Recognition of a MerR family transcriptional regulator by an antibody Fv

A tyrosine stands out from one helix of the target, a MerR family transcriptional regulator, with an arginine a turn before it and two lysines a turn after. Its ring offers a flat surface amid positive charge. A second patch lies around a loop that bears a phenylalanine. Nothing here has been assayed: the structures and all effects on binding are a model's predictions.

Target sequence: MESKKILHNVFQNIEVGIGEVSKVVGVSQRQLRYWEKKGYIKPISDDNSGVRRYNLSTLYLIVFIKEQLDNGFTLAAAFERSKDIKLKSKIVRTFFEHTFSDVEITDAEKGYGEIDLGDFRTEDGEKYHFKGVLDAHGRYVKIDK

Starting Fv: VH: QVQLQESGPGLVKPSETLSLTCTVSGFPVNDEWNHWVRQAPGKGLEWLGVIEQDATTHYNTPFTSRLTISVDTSKNQFSLKLSSVTAADTAVYYCARETTSGTLHWGQGTLVTVSS VL: EIVLTQSPDFQSVTPKEKVTITCRASQSIGKFLHWYQQKPDQSPKLLIKHATESASGIPSRFSGSGSGTDFTLTINSLEAEDAATYYCQQNEYRPLTFGQGTKLEIK

Residues are numbered sequentially along each chain, with no antibody numbering scheme, and those of the binder are marked heavy or light. In the starting complex the heavy chain faces the tyrosine, target Y34, and its neighbours R30, Q31, K37 and K38. The light chain meets the target loop from G72 to T74 and the helix after it. Each variant is made from the best design so far, the incumbent, and compared with it.

The first variant combines heavy D31F and heavy D54S. Heavy D31, in CDR-H1, forms a salt bridge and a backbone hydrogen bond with target K37. Heavy D54, in CDR-H2, hydrogen-bonds to target S28 and Q31 and rests against R30 and Q31. Relative to the incumbent, the double mutant is expected to bind far worse. Neither new residue can be placed reliably. Removing two carboxylates beside a basic helix is a plausible cause, though this variant cannot apportion the loss.

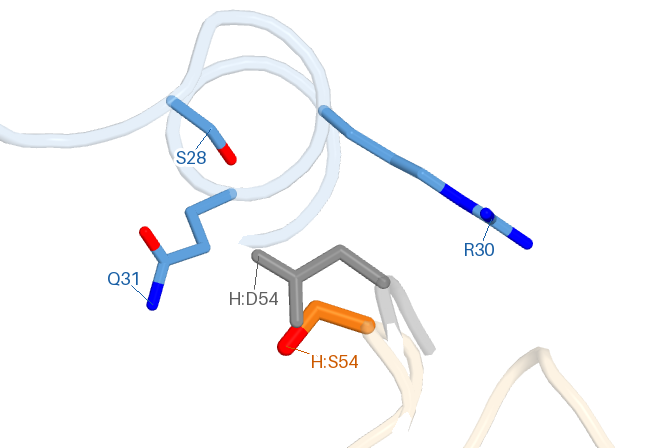
Heavy D54S beside target S28, R30 and Q31, with the old side chain in gray, the new one in orange and target residues in blue. Only one of the repeated predictions is pictured each time, with dashes for its possible hydrogen bonds; the discussion ignores those that don't recur across predictions.

The next pairs heavy E32R with light R94G. Heavy E32, in CDR-H1, hydrogen-bonds to target Y34 and forms salt bridges with K37 and K38, while light R94, in CDR-L3, bonds to the target backbone at L69, G72 and F73. Swapped into the incumbent, these mutations are predicted to impair binding severely. No dependable structure emerges. One puts a positive charge near two lysines and the other deletes a hydrogen-bonding side chain, so either or both could be responsible.

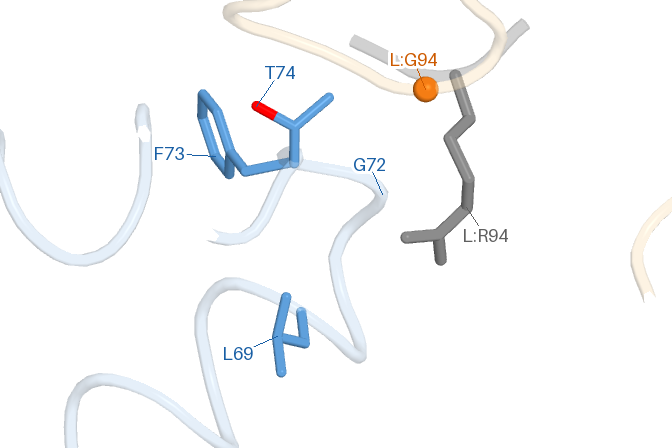
Light R94G, with the variant laid onto the earlier design's pose, near target L69, G72, F73 and T74.

Heavy D31Y replaces the aspartate paired with target K37 and changes nothing else. It is a predicted loss for binding. The tyrosine's position is uncertain, but a neutral ring cannot form the salt bridge. With the earlier phenylalanine, this suggests that a small acid suits the position better than an aromatic group.

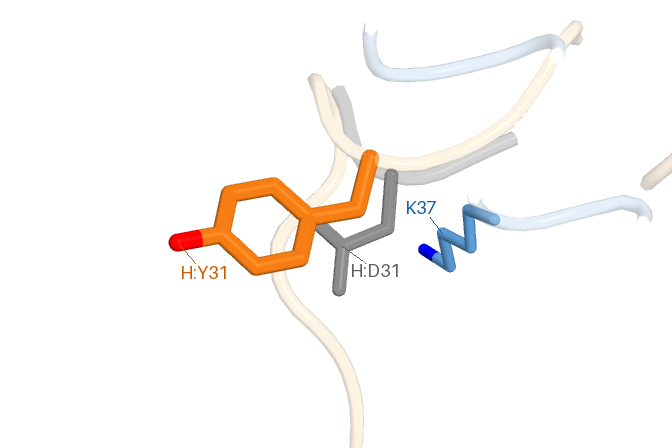
Heavy D31Y beside target K37.

Heavy Q53K alters a CDR-H2 glutamine that hydrogen-bonds with target R30 and lies against both R30 and Y34. With the lysine in place, the target is expected to be engaged less well than by the incumbent. The new contacts cannot be assigned with confidence, though repulsion from target R30 is a reasonable inference.

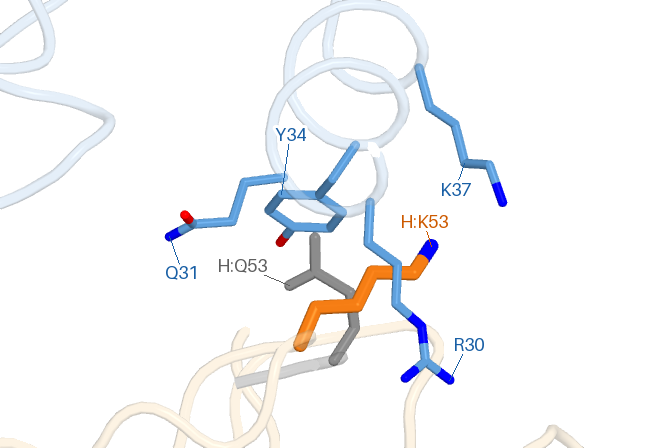
Heavy Q53K among target R30, Q31, Y34 and K37.

Heavy N30T changes a CDR-H1 residue that only grazes target R30. In the model it appears inconsequential for binding. Threonine makes equally faint contact, so there is presumably little to gain or lose, and the starting design remains the incumbent.

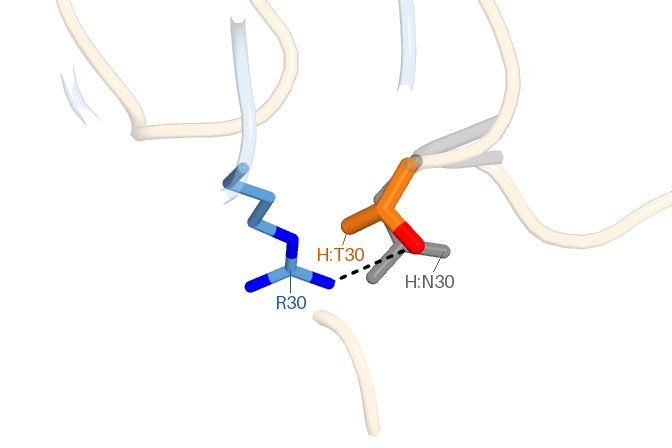
Heavy N30T beside target R30.

Light Y93M replaces a CDR-L3 tyrosine that leans on target F73. Relative to the incumbent, this variant is predicted to bind better. Methionine keeps the contact with target F73 and also reaches G72. A flexible nonpolar chain may settle more closely than a rigid ring over the backbone that a glycine leaves exposed. The mutation is carried forward.

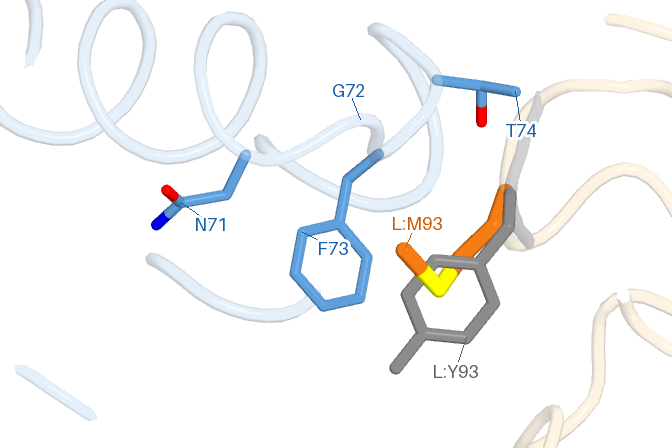
Light Y93M with target N71, G72, F73 and T74.

Heavy D54T removes the aspartate that hydrogen-bonds to target S28 and Q31. Introduced into the incumbent, it leaves computed binding about the same and is not kept. Threonine only brushes those two residues, so their bonds seem to bring little net benefit, perhaps because water serves them equally well. This hints that heavy D31F was the costlier half of the first variant, although serine was never tried alone at heavy position 54.

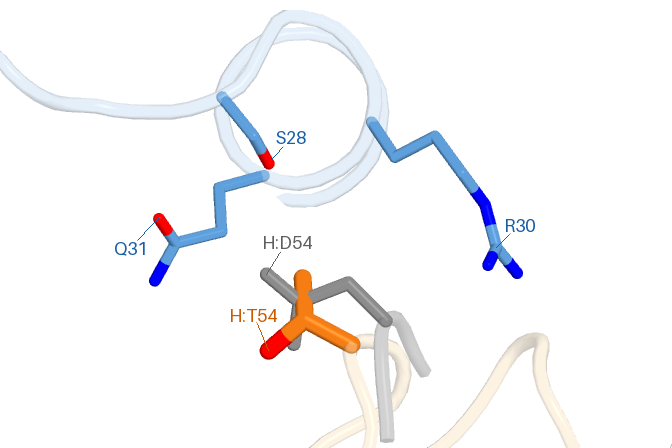
Heavy D54T beside target S28, R30 and Q31.

Light E92Y changes a CDR-L3 glutamate that, in the incumbent, lies against target F73, shares a main-chain hydrogen bond with T74 and forms a salt bridge with R81. The mutation is a predicted gain for binding. Tyrosine preserves the first two contacts, hydrogen-bonds to target R81 and adds packing against A77. The broader nonpolar contact, with a polar tip still available to the arginine, probably outweighs the lost charge pair. This variant becomes the incumbent.

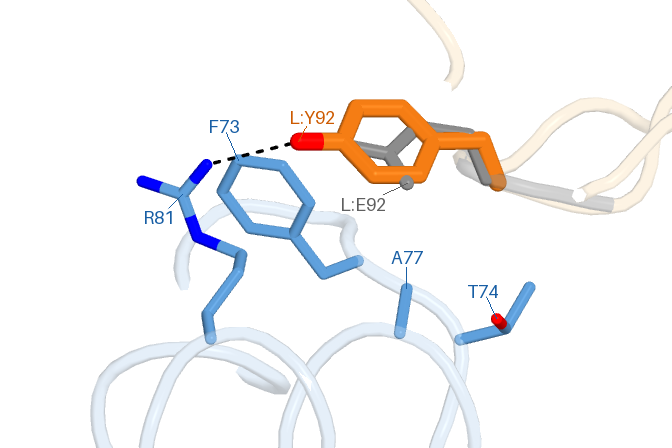
Light E92Y with target F73, T74, A77 and R81.

Light Y92L then exchanges that tyrosine, which spans target F73, A77 and R81, for a shorter aliphatic residue. With leucine in place, the target is predicted to be engaged less well than by the incumbent. Contacts with target F73 and T74 survive, but those with A77 and R81 vanish, as does a backbone hydrogen bond from heavy T100 to target K38. Hydrophobicity alone seems insufficient without the tyrosine's reach and hydroxyl, and light Y92 stays.

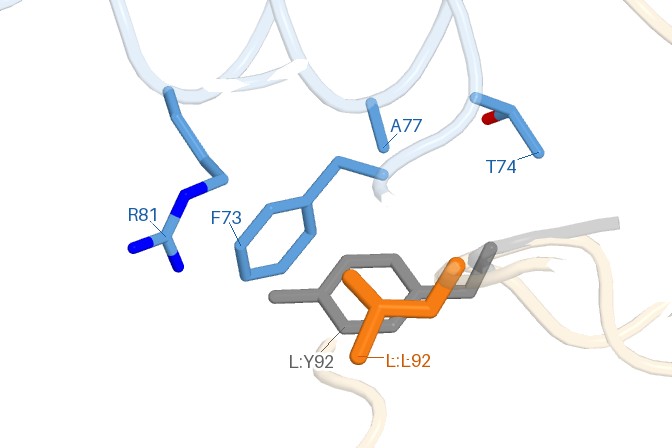
Light Y92L with target F73, T74, A77 and R81.

Heavy W33P and heavy Q53V arrive together. The tryptophan, in CDR-H1, lies against target Y34 and L75, and the glutamine bonds with target R30 while touching Y34. The pair appears strongly beneficial to predicted binding, and both mutations enter the incumbent. Proline retains contact with target Y34 but not L75. Valine keeps the backbone hydrogen bond to target R30 and nestles against R30, Q31 and Y34.

The neighbours adjust too. Heavy N30 now rests on target R30, heavy D31 forms a salt bridge with that arginine, and heavy E32 presses against target Y34, while heavy E52 loses its hydrogen bond to target Q31. Smaller side chains may let both loops sit closer to the helix, but neither mutation can be credited separately.

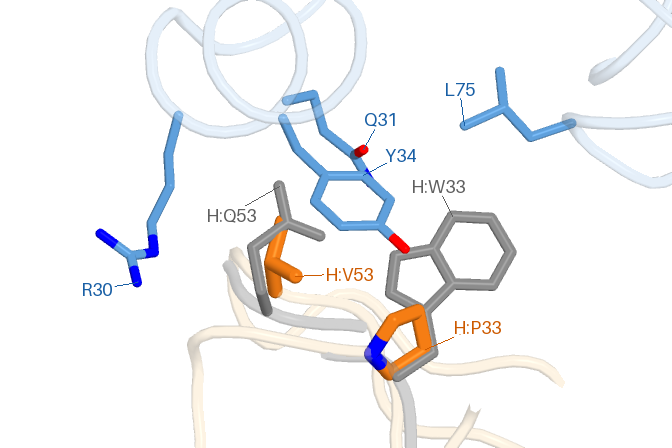
Heavy Q53V and heavy W33P with target R30, Q31, Y34 and L75.

Heavy G102H adds a side chain in CDR-H3, where glycine scarcely reaches target K38. Relative to the incumbent, the variant is expected to bind about the same. Histidine lies against target K38, Y40 and A76 and hydrogen-bonds to Y40, and heavy E32 regains a salt bridge with target K38. These added contacts do not explain the unchanged result. The glycine is retained.

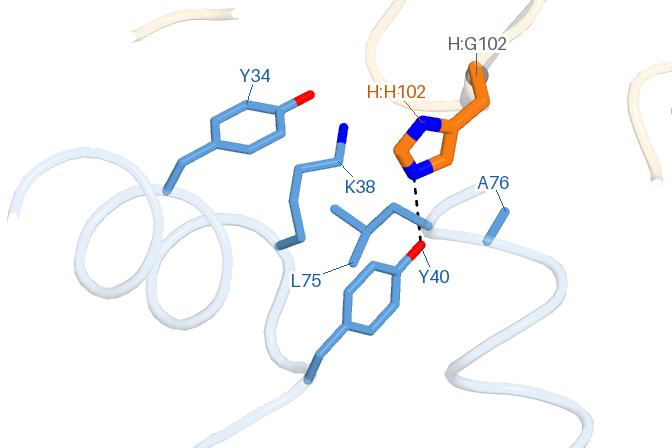
Heavy G102H among target Y34, K38, Y40, L75 and A76.

Heavy V53W enlarges the residue seated against target R30, Q31 and Y34. Placed in the incumbent, it is predicted to impair binding greatly. Tryptophan touches the same residues but loses the backbone hydrogen bond to target R30. That arginine also loses packing and a hydrogen bond from heavy N30, along with its salt bridge to heavy D31, although heavy E32 gains one with target K38. The bulky ring probably disrupts the fit around the arginine, and valine stays.

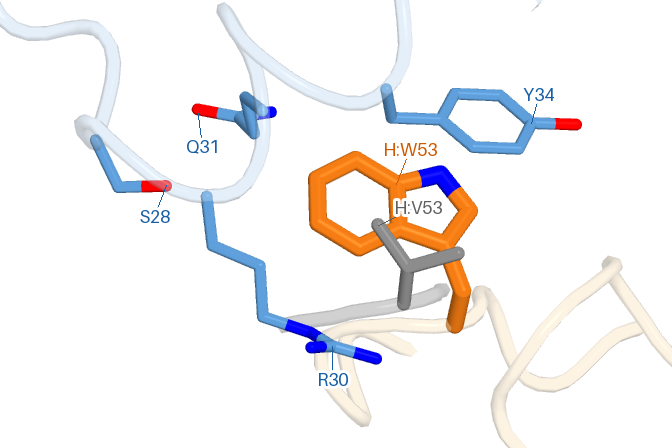
Heavy V53W with target S28, R30, Q31 and Y34.

Heavy E98T changes a CDR-H3 glutamate in marginal contact with target Y34. It is computed to be binding-neutral and is not adopted. Threonine is just as peripheral, and a backbone hydrogen bond gained between heavy T99 and target K38 makes no evident difference. This acid has no salt bridge to the target, which may be why it is dispensable.

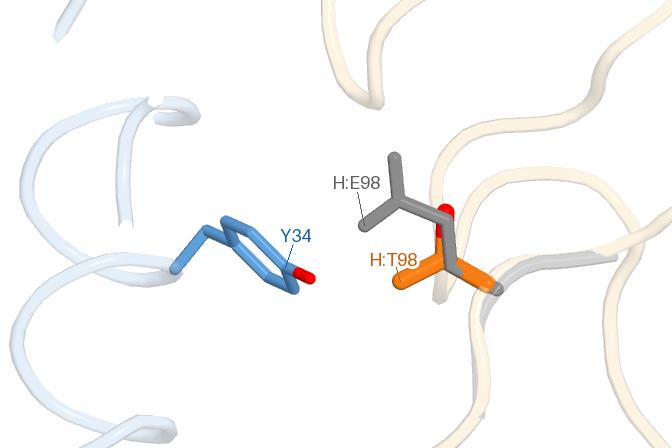
Heavy E98T beside target Y34.

Heavy V53D and light Y92S alter both patches at once: the valine contacts target R30, Q31 and Y34, and the tyrosine contacts target F73, T74, A77 and R81. With both in place, the target is expected to be engaged far worse than by the incumbent. Aspartate keeps the backbone bond to target R30 but packs only against Y34, and serine keeps only the main-chain bond with target T74. Heavy D54 also loses its hydrogen bond to target Q31. Reduced packing is the likely cause, in unknown shares, and the new acid forms no salt bridge to compensate.

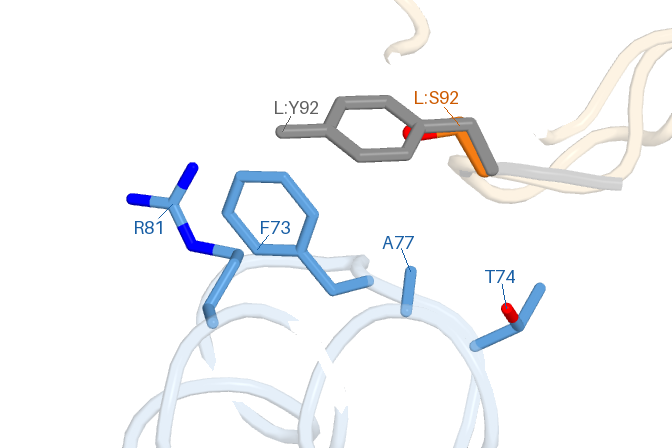
Light Y92S with target F73, T74, A77 and R81.

Heavy E52Q neutralizes a CDR-H2 glutamate that by now hardly meets target Q31. It appears to have no real consequence for modelled binding. Glutamine makes the same slight contact, which suggests that the charge matters little here, and the incumbent stands.

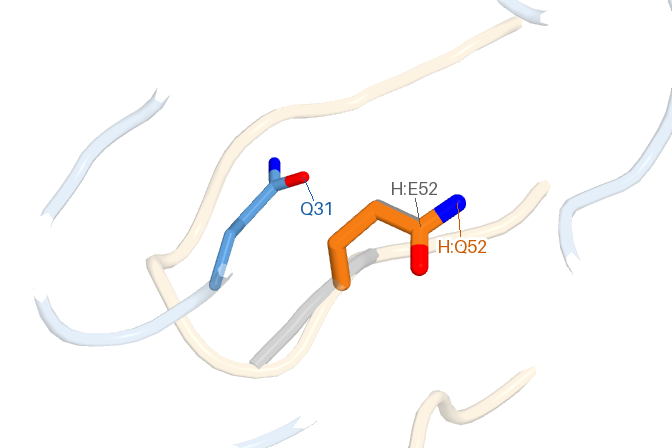
Heavy E52Q beside target Q31.

The best design overall carries heavy W33P, heavy Q53V, light E92Y and light Y93M. It is predicted to bind far better than the start, and its interface is modelled with confidence.

Final Fv: VH: QVQLQESGPGLVKPSETLSLTCTVSGFPVNDEPNHWVRQAPGKGLEWLGVIEVDATTHYNTPFTSRLTISVDTSKNQFSLKLSSVTAADTAVYYCARETTSGTLHWGQGTLVTVSS VL: EIVLTQSPDFQSVTPKEKVTITCRASQSIGKFLHWYQQKPDQSPKLLIKHATESASGIPSRFSGSGSGTDFTLTINSLEAEDAATYYCQQNYMRPLTFGQGTKLEIK

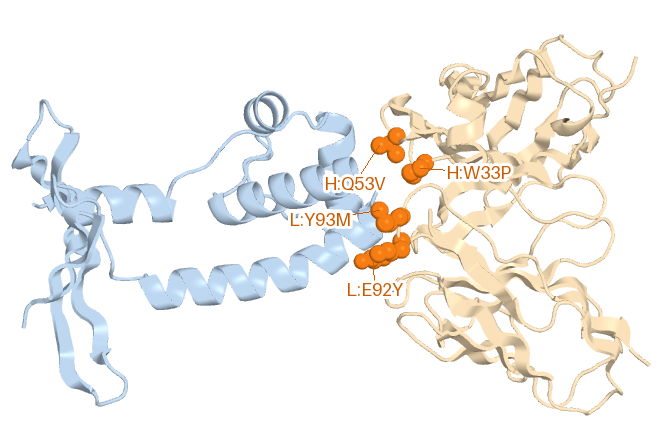
The whole final complex, with the target in pale blue, the binder in pale orange and the side chains that differ from the start as orange spheres.

Against the target's basic helix, the predictions favor compact residues bordered by acids. Proline at heavy 33 and valine at heavy 53, supported as a pair, fit against target Y34, while heavy D31 and E32 supply negative charge to target R30 and K37. The predictions disfavor an aromatic residue at heavy 31, and lysine or tryptophan at heavy 53. Arginine at heavy 32 and aspartate at heavy 53 are also suspect, though each was seen only in a double mutant. The single substitutions tried at heavy 30, 52, 54, 98 and 102 make little predicted difference.

At the loop around target F73, the predictions favor main-chain hydrogen bonds reinforced by close packing. Light 92 does best with a tyrosine that reaches target A77 and R81, and light 93 with a flexible methionine over target G72 and F73. Light R94 bonds to the target backbone and is prudent to keep, although its removal was never examined alone. The change most clearly to avoid on this side is shortening light 92 so that it no longer spans the loop and the adjoining helix.